Substitutions in a minibinder against a SET domain-containing protein

The target was a SET domain-containing protein from Astyanax mexicanus, possibly a single domain of it.

Target sequence: MYMSEGRDRADELEMRYINNVKGRGVFAKSHFEKGRFILEYKGKLVKGKSPDLCTANVDYMYSFRYQGMTYCIDASVEDGSLGRLCNDSEKPNTKVKTVVIQNNPHLCLFAIKDIEVGDEITYDYGGEGLPWRQKHL

Starting binder sequence: QNEKEFSKIFFRKILKELKYLASKPGMNFKQVRRIFRLIYQIIKNSEDDEFAIQYIEKIIKELKKYVKKNQ

Co-folded model of the target and the binder:
Amino acid sequence: MYMSEGRDRADELEMRYINNVKGRGVFAKSHFEKGRFILEYKGKLVKGKSPDLCTANVDYMYSFRYQGMTYCIDASVEDGSLGRLCNDSEKPNTKVKTVVIQNNPHLCLFAIKDIEVGDEITYDYGGEGLPWRQKHL
Amino acid sequence: QNEKEFSKIFFRKILKELKYLASKPGMNFKQVRRIFRLIYQIIKNSEDDEFAIQYIEKIIKELKKYVKKNQ
């Protein structure tokens, strides 16, 4: 099972450098049906709020709640995984869901519509009135 | 509840700071997007407003240091 092996499928997904403004992104190399698992936001699971503000890569931390507790996925270490590279969209093609694997919460992206070859994998980062969503790119 | 009103004022302040930082040379729009995502999640998930505010202010302080070093 892809989630339990900890590696993204190179036959289904690829990283591309988009441009100097967007940086890297994740793109479909195959068709994904609505509802299908795409990839995991892999990193170190930390119980509680983000514990270390001293790292330069605080922007790869993902805070979430699970069963009344606050957790963080710390994806600050470049580990070759693709989940940490997925970009924001107002009209995303995936949604982040919590999946329990071996009693631990994992953040997984699932298709919310059919995804075609060449489509960028995106989800909604949240918030309103975001300056970067005003089509500057 | 007063918490909702306080959160709105603080959130507007943070958006102003991030808009300013996003306009600076050396800032990566993707970094700013991800930092806002984290800030939004901290606010949304917080049960302790004082801690959340202090944590977010520390994040902004570190970003300002980074911008300064890259000018």

All structures and binding effects described here were predicted by computation, and none was measured in a laboratory.

(1) Substituting R to V at position 37, in the binder's second helix, made predicted binding far weaker. R37 had hydrogen-bonded to target Y41 and Y123 and to the backbone of D59 and M61, while lying against Y62 and Y125. Valine has neither the reach nor the donor groups for these bonds, which probably explains why no reliable binding mode emerged. The starting design remained the incumbent.

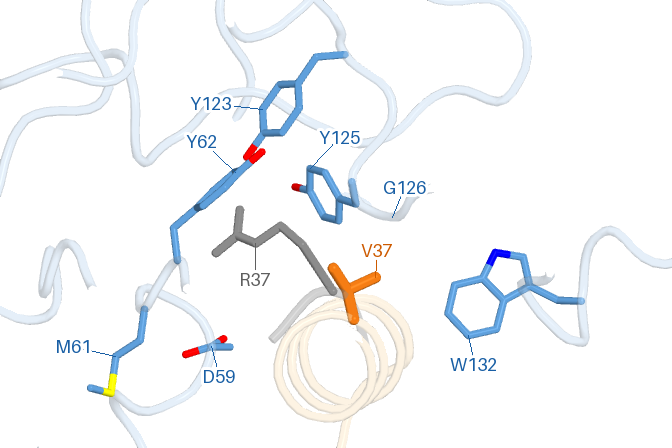
R to V at position 37, with the old side chain gray, the new one orange and target residues, including D59, M61 and Y123, blue. Each close-up shows one of several predicted models, with close polar atoms joined by dashes; some don't hold up in repeat predictions, and the text doesn't count them.

(2) A candidate combining R to V at position 33 and N to T at position 45, both in helix 2, ranked about level with the incumbent and was not kept. V33 touched target Y125 and W132, as arginine had. T45 preserved the packing on target F64 and R65 and the backbone hydrogen bond to R65, but lost asparagine's bonds to S63. Those bonds seemed dispensable here, although new contacts from binder L15 and F29 to target P131 and W132 may have compensated.

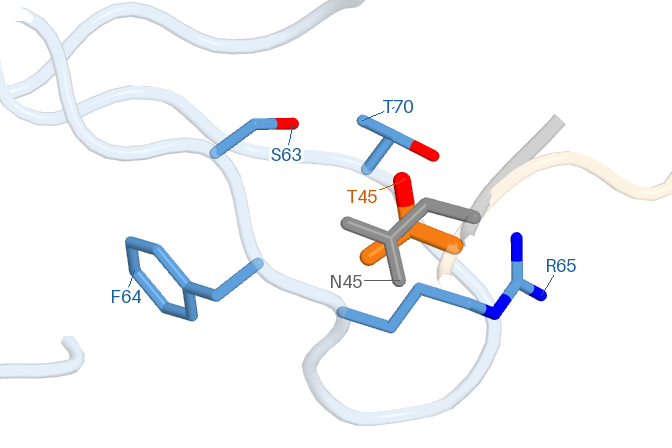
N to T at position 45, with target S63, F64, R65 and T70.

(3) With N to D at position 45, predicted affinity fell sharply. The binder could no longer be placed with confidence, whereas N45 had engaged target S63, F64 and R65. Since the threonine candidate had tolerated losing the S63 bonds, the likelier cause was a negative charge in a closely packed spot.

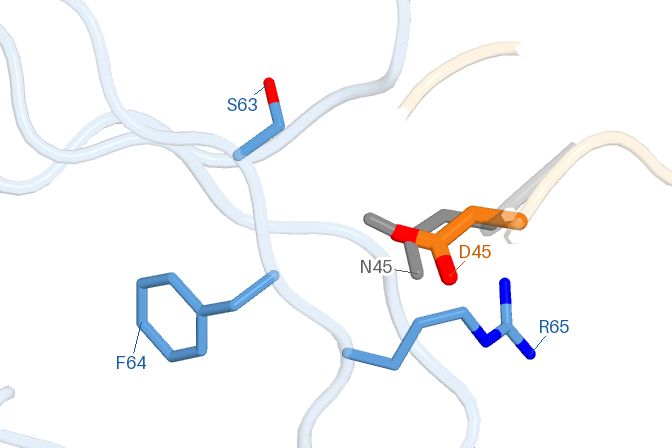
N to D at position 45, beside target S63, F64 and R65.

(4) The calculation strongly disfavored F to Q at position 36 together with L to I at position 38. In the incumbent, these helix 2 residues rested on target L130 and W132 (F36) and on M61 (L38). The candidate had no dependable pose. A polar amide may have suited the hydrophobic patch poorly, but isoleucine's different branching could also have contributed.

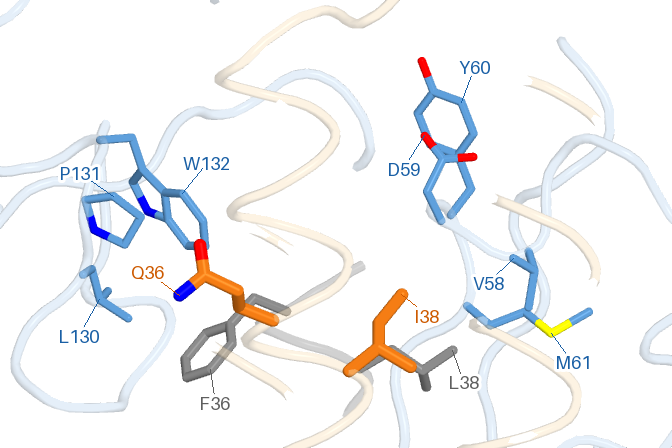
F to Q at position 36 and L to I at position 38, overlaid on the earlier pose, with target M61, L130 and W132.

(5) R to K at position 37 left the binder much less likely to bind, by the model, and its placement was uncertain. Lysine kept the positive charge, so charge alone appeared insufficient. Bridging target Y41, Y123 and the nearby backbone probably required arginine's flat guanidinium group, which donates hydrogen bonds in several directions.

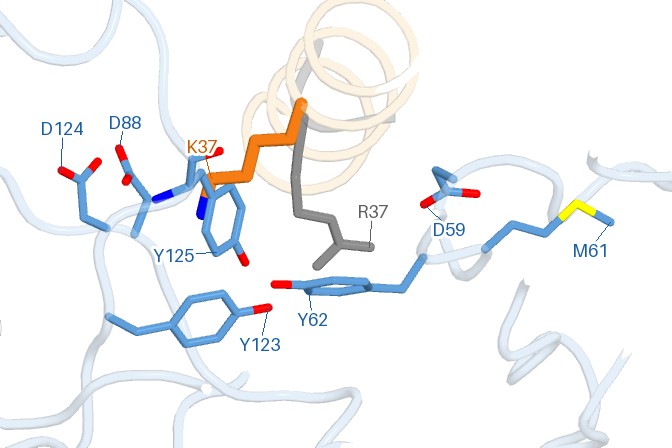
R to K at position 37, overlaid on the earlier pose, among target D59, M61, Y123 and Y125.

(6) Pairing R to L at position 37 with Q to R at position 41 ranked far worse. No convincing complex was obtained. Leucine could not supply the hydrogen bonds of R37, and a longer, charged residue replaced Q41, which had fitted against target Y62 and S63 one helical turn away. The two effects could not be separated.

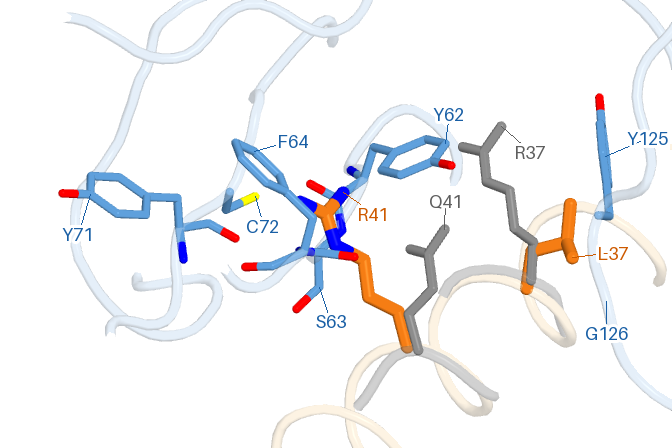
R to L at position 37 and Q to R at position 41, overlaid on the earlier pose, with target Y62, S63 and Y125.

(7) Predicted binding was much weaker after I to K at position 35 and L to Q at position 38, both in helix 2. I35 had leaned on target D59, and L38 on M61. Lysine might in principle pair with that aspartate, but the model settled on no pose. Making both hydrophobic side chains polar plausibly removed useful packing.

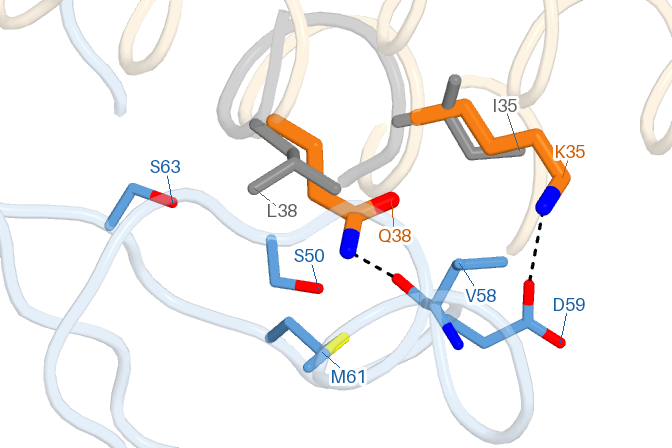
I to K at position 35 and L to Q at position 38, near target V58, D59 and M61.

(8) N to I at position 45, combined with Y to I at position 55 in helix 3, caused a large fall in predicted affinity. N45 had hydrogen-bonded to target S63, while Y55 had bonded to the backbone of target S50 and touched L53. Isoleucine's side chain offers no hydrogen bonds, but without a trustworthy structure neither substitution could be singled out.

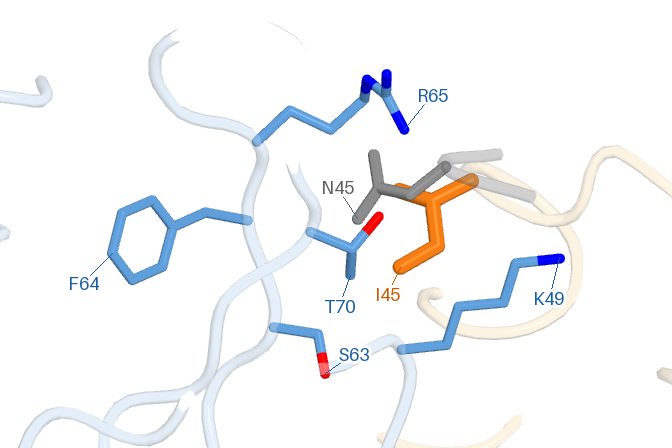
N to I at position 45, with target S63, F64 and R65.

(9) L to E at position 38 was heavily disfavored by the calculation. Leucine's contact with target M61 gave way to an unresolved binding mode. Burying a carboxylate beside methionine would cost it its water without supplying a partner, a likely reason for the loss.

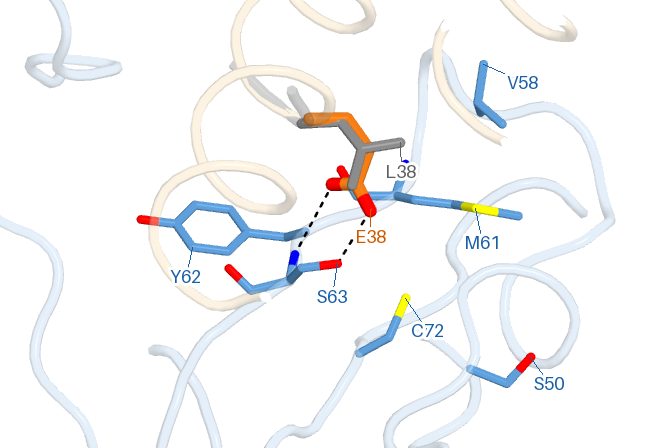
L to E at position 38, with target V58, M61 and C72.

(10) Shortening the side chain, Q to N at position 41, produced a candidate that ranked far worse. Glutamine had contacted target Y62 and hydrogen-bonded to the S63 backbone. Asparagine carries the same amide on a chain one methylene shorter and may have failed to reach, though no reliable pose was available to show this.

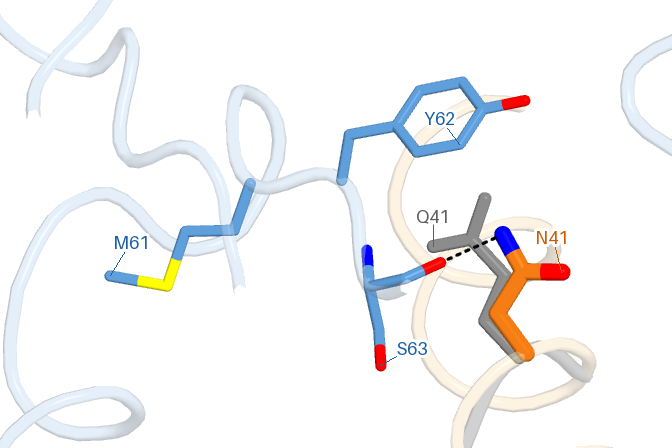
Q to N at position 41, beside target M61, Y62 and S63.

(11) By the model, L to R at position 38 with D to E at position 48 made binding far less likely. The complex was poorly defined. Binder D48, in a loop, had made no lasting target contact, so suspicion fell mainly on the charge introduced beside target M61, in keeping with the glutamate result.

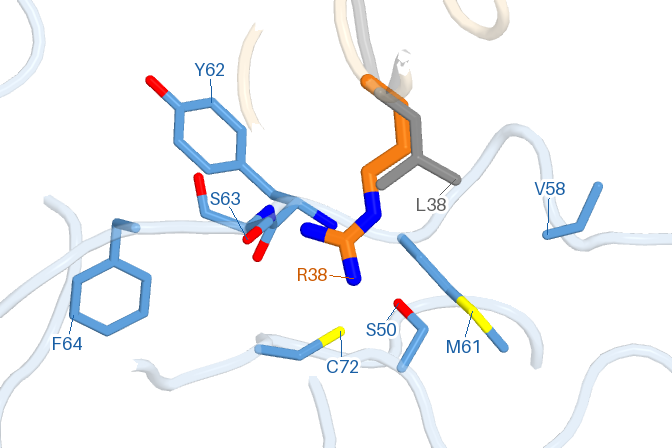
L to R at position 38, overlaid on the earlier pose, with target V58, M61 and C72.

(12) Predicted affinity dropped steeply with R to F at position 34 in helix 2 and F to L at position 51 in helix 3. R34 had formed a salt bridge with target D59 and a hydrogen bond to Y60, neither possible for phenylalanine. F51 had lain against target K49. With no credible pose, either change could have been responsible, and the starting design was still the incumbent.

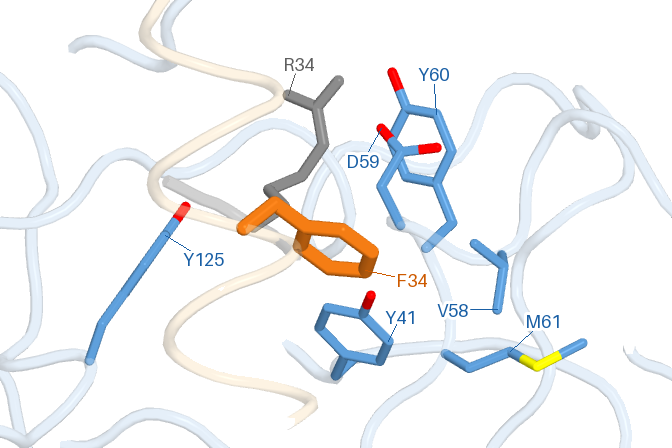
R to F at position 34, overlaid on the earlier pose, near target D59, Y60 and Y125.

(13) E to D at position 47, in the loop after helix 2, ranked better and was carried forward. E47 had packed against target R65 and formed a salt bridge with it, whereas the shorter D47 held no consistent contact. Elsewhere, binder L15 gained a contact with target P131. These changes did not clearly explain the improvement.

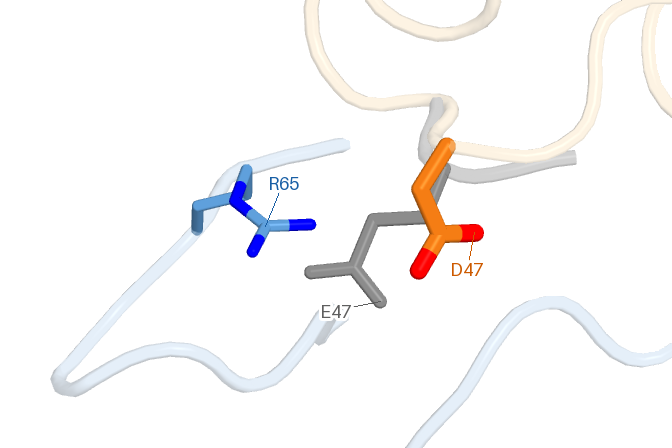
E to D at position 47, with target R65.

(14) Adding R to A at position 33 and L to F at position 38 strengthened predicted binding, and this candidate became the incumbent. In the preceding incumbent, R33 had formed a salt bridge with target D88 but sat near the like-charged R133; alanine instead nestled against Y125 and W132. Where L38 had touched only target M61, F38 spread across V58, M61, Y62, S63 and C72. Binder I35 also reached target V58, while L15 lost its contact with P131. Fuller packing, relief of repulsion or both may have helped, as neither substitution was tested alone.

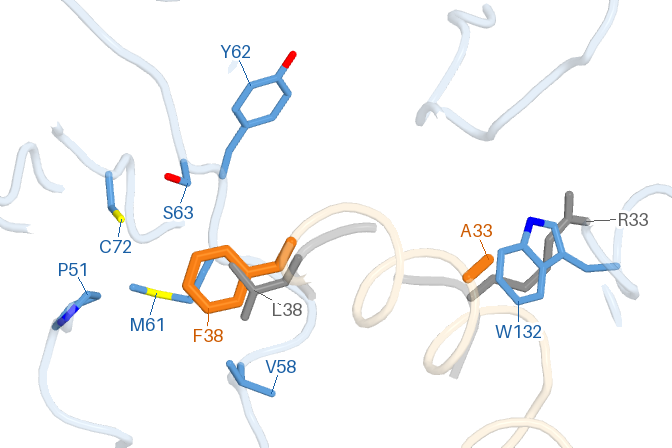
R to A at position 33 and L to F at position 38, with target V58, M61, Y62, C72 and W132.

(15) F to P at position 29, early in helix 2, lowered predicted affinity relative to the new incumbent. F29 had covered target P131 and W132, whereas proline touched V21. Binder L15 also lost target L130 and W132, and binder V32 lost W132, suggesting that the phenylalanine had supported a shared hydrophobic cluster.

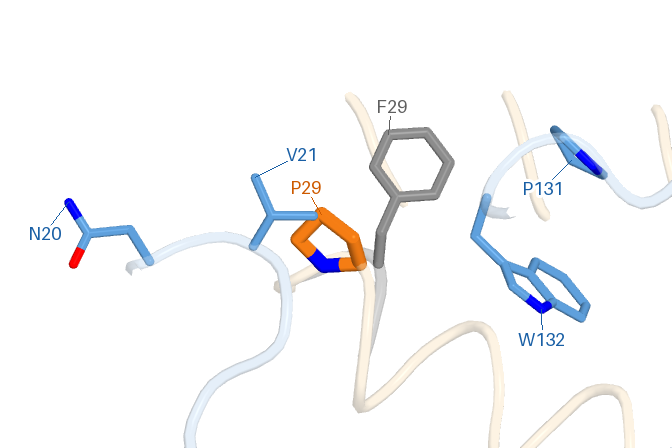
F to P at position 29, with target V21, P131 and W132.

(16) L to V at position 15 in helix 1, together with F to P at position 29, ranked worse than the incumbent. Leucine had rested on target L130 and W132, but valine only grazed E128 and G129, and P29 again met V21. A new hydrogen bond from binder K30 to the target L85 backbone apparently did not offset the lost packing. Valine's own effect was unclear, because proline alone had already been disfavored.

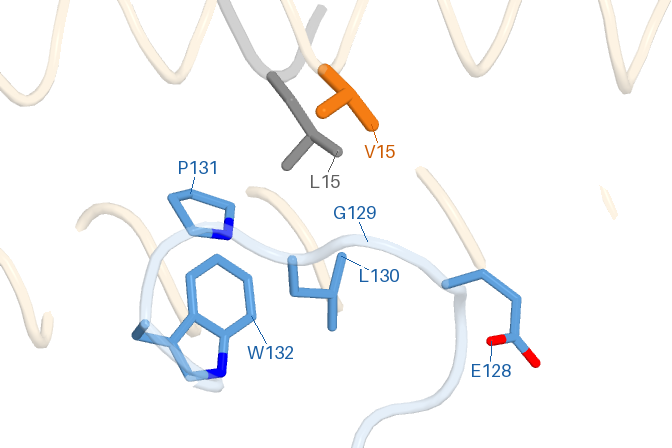
L to V at position 15, near target E128, G129, L130 and W132.

(17) Predicted binding was weaker with F to P at position 29 and R to Q at position 34, so the incumbent stood. Proline again traded target P131 and W132 for V21. Q34 stayed against target D59 and Y60 but lacked arginine's salt bridge, hydrogen bond and Y125 contact. Binder K30 gained bonds to the backbone of target V21 and L85, seemingly too little to compensate. The cost of glutamine itself was not isolated.

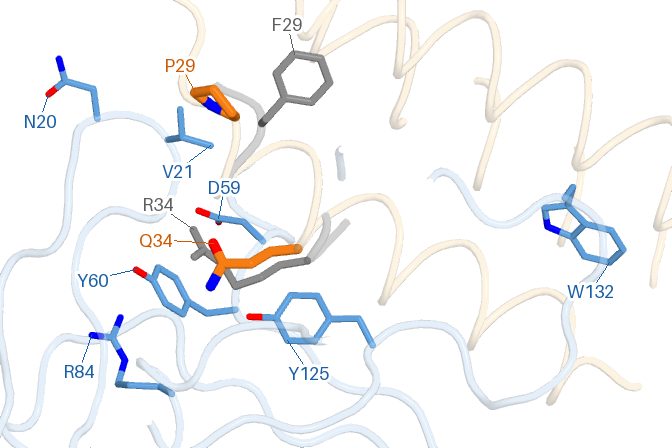
F to P at position 29 and R to Q at position 34, with target V21, D59, Y60 and W132.

The best design overall was candidate 14, which ranked far better than the start. It carried R to A at position 33, L to F at position 38 and E to D at position 47. In its confidently predicted interface, D47 formed a salt bridge with target K49, a contact not seen when that substitution was introduced.

Final binder sequence: QNEKEFSKIFFRKILKELKYLASKPGMNFKQVARIFRFIYQIIKNSDDDEFAIQYIEKIIKELKKYVKKNQ

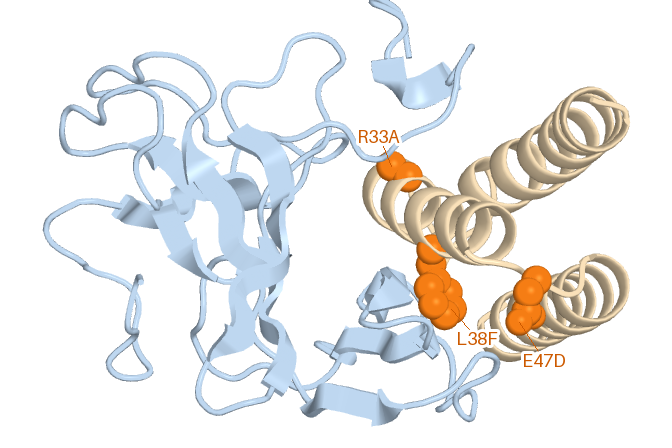
The whole final complex, with the target pale blue, the binder pale orange and side chains that differ from the start as orange spheres.

Taken together, the predictions favored an interface carried by binder helix 2. Its polar positions called for arginine at 37, bonding to target Y41, Y123 and nearby backbone, and glutamine at 41, reaching target S63. Position 45 suited a small, neutral polar residue. Position 38 suited leucine or, in the best design, phenylalanine against the surface around target M61, and position 33 accepted a small nonpolar side chain. Aspartate was preferred to glutamate at loop position 47.

The calculations also favored keeping binder F29 on target P131 and W132. Support for hydrophobic L15 and F36 in the same cluster, for R34 and I35 at target D59, and for the aromatic F51 and Y55 of helix 3 came only from paired substitutions. The changes to avoid, by the model, were replacing R37 even with lysine, shortening Q41, and placing aspartate at 45, proline at 29, or a charged or polar side chain at 38.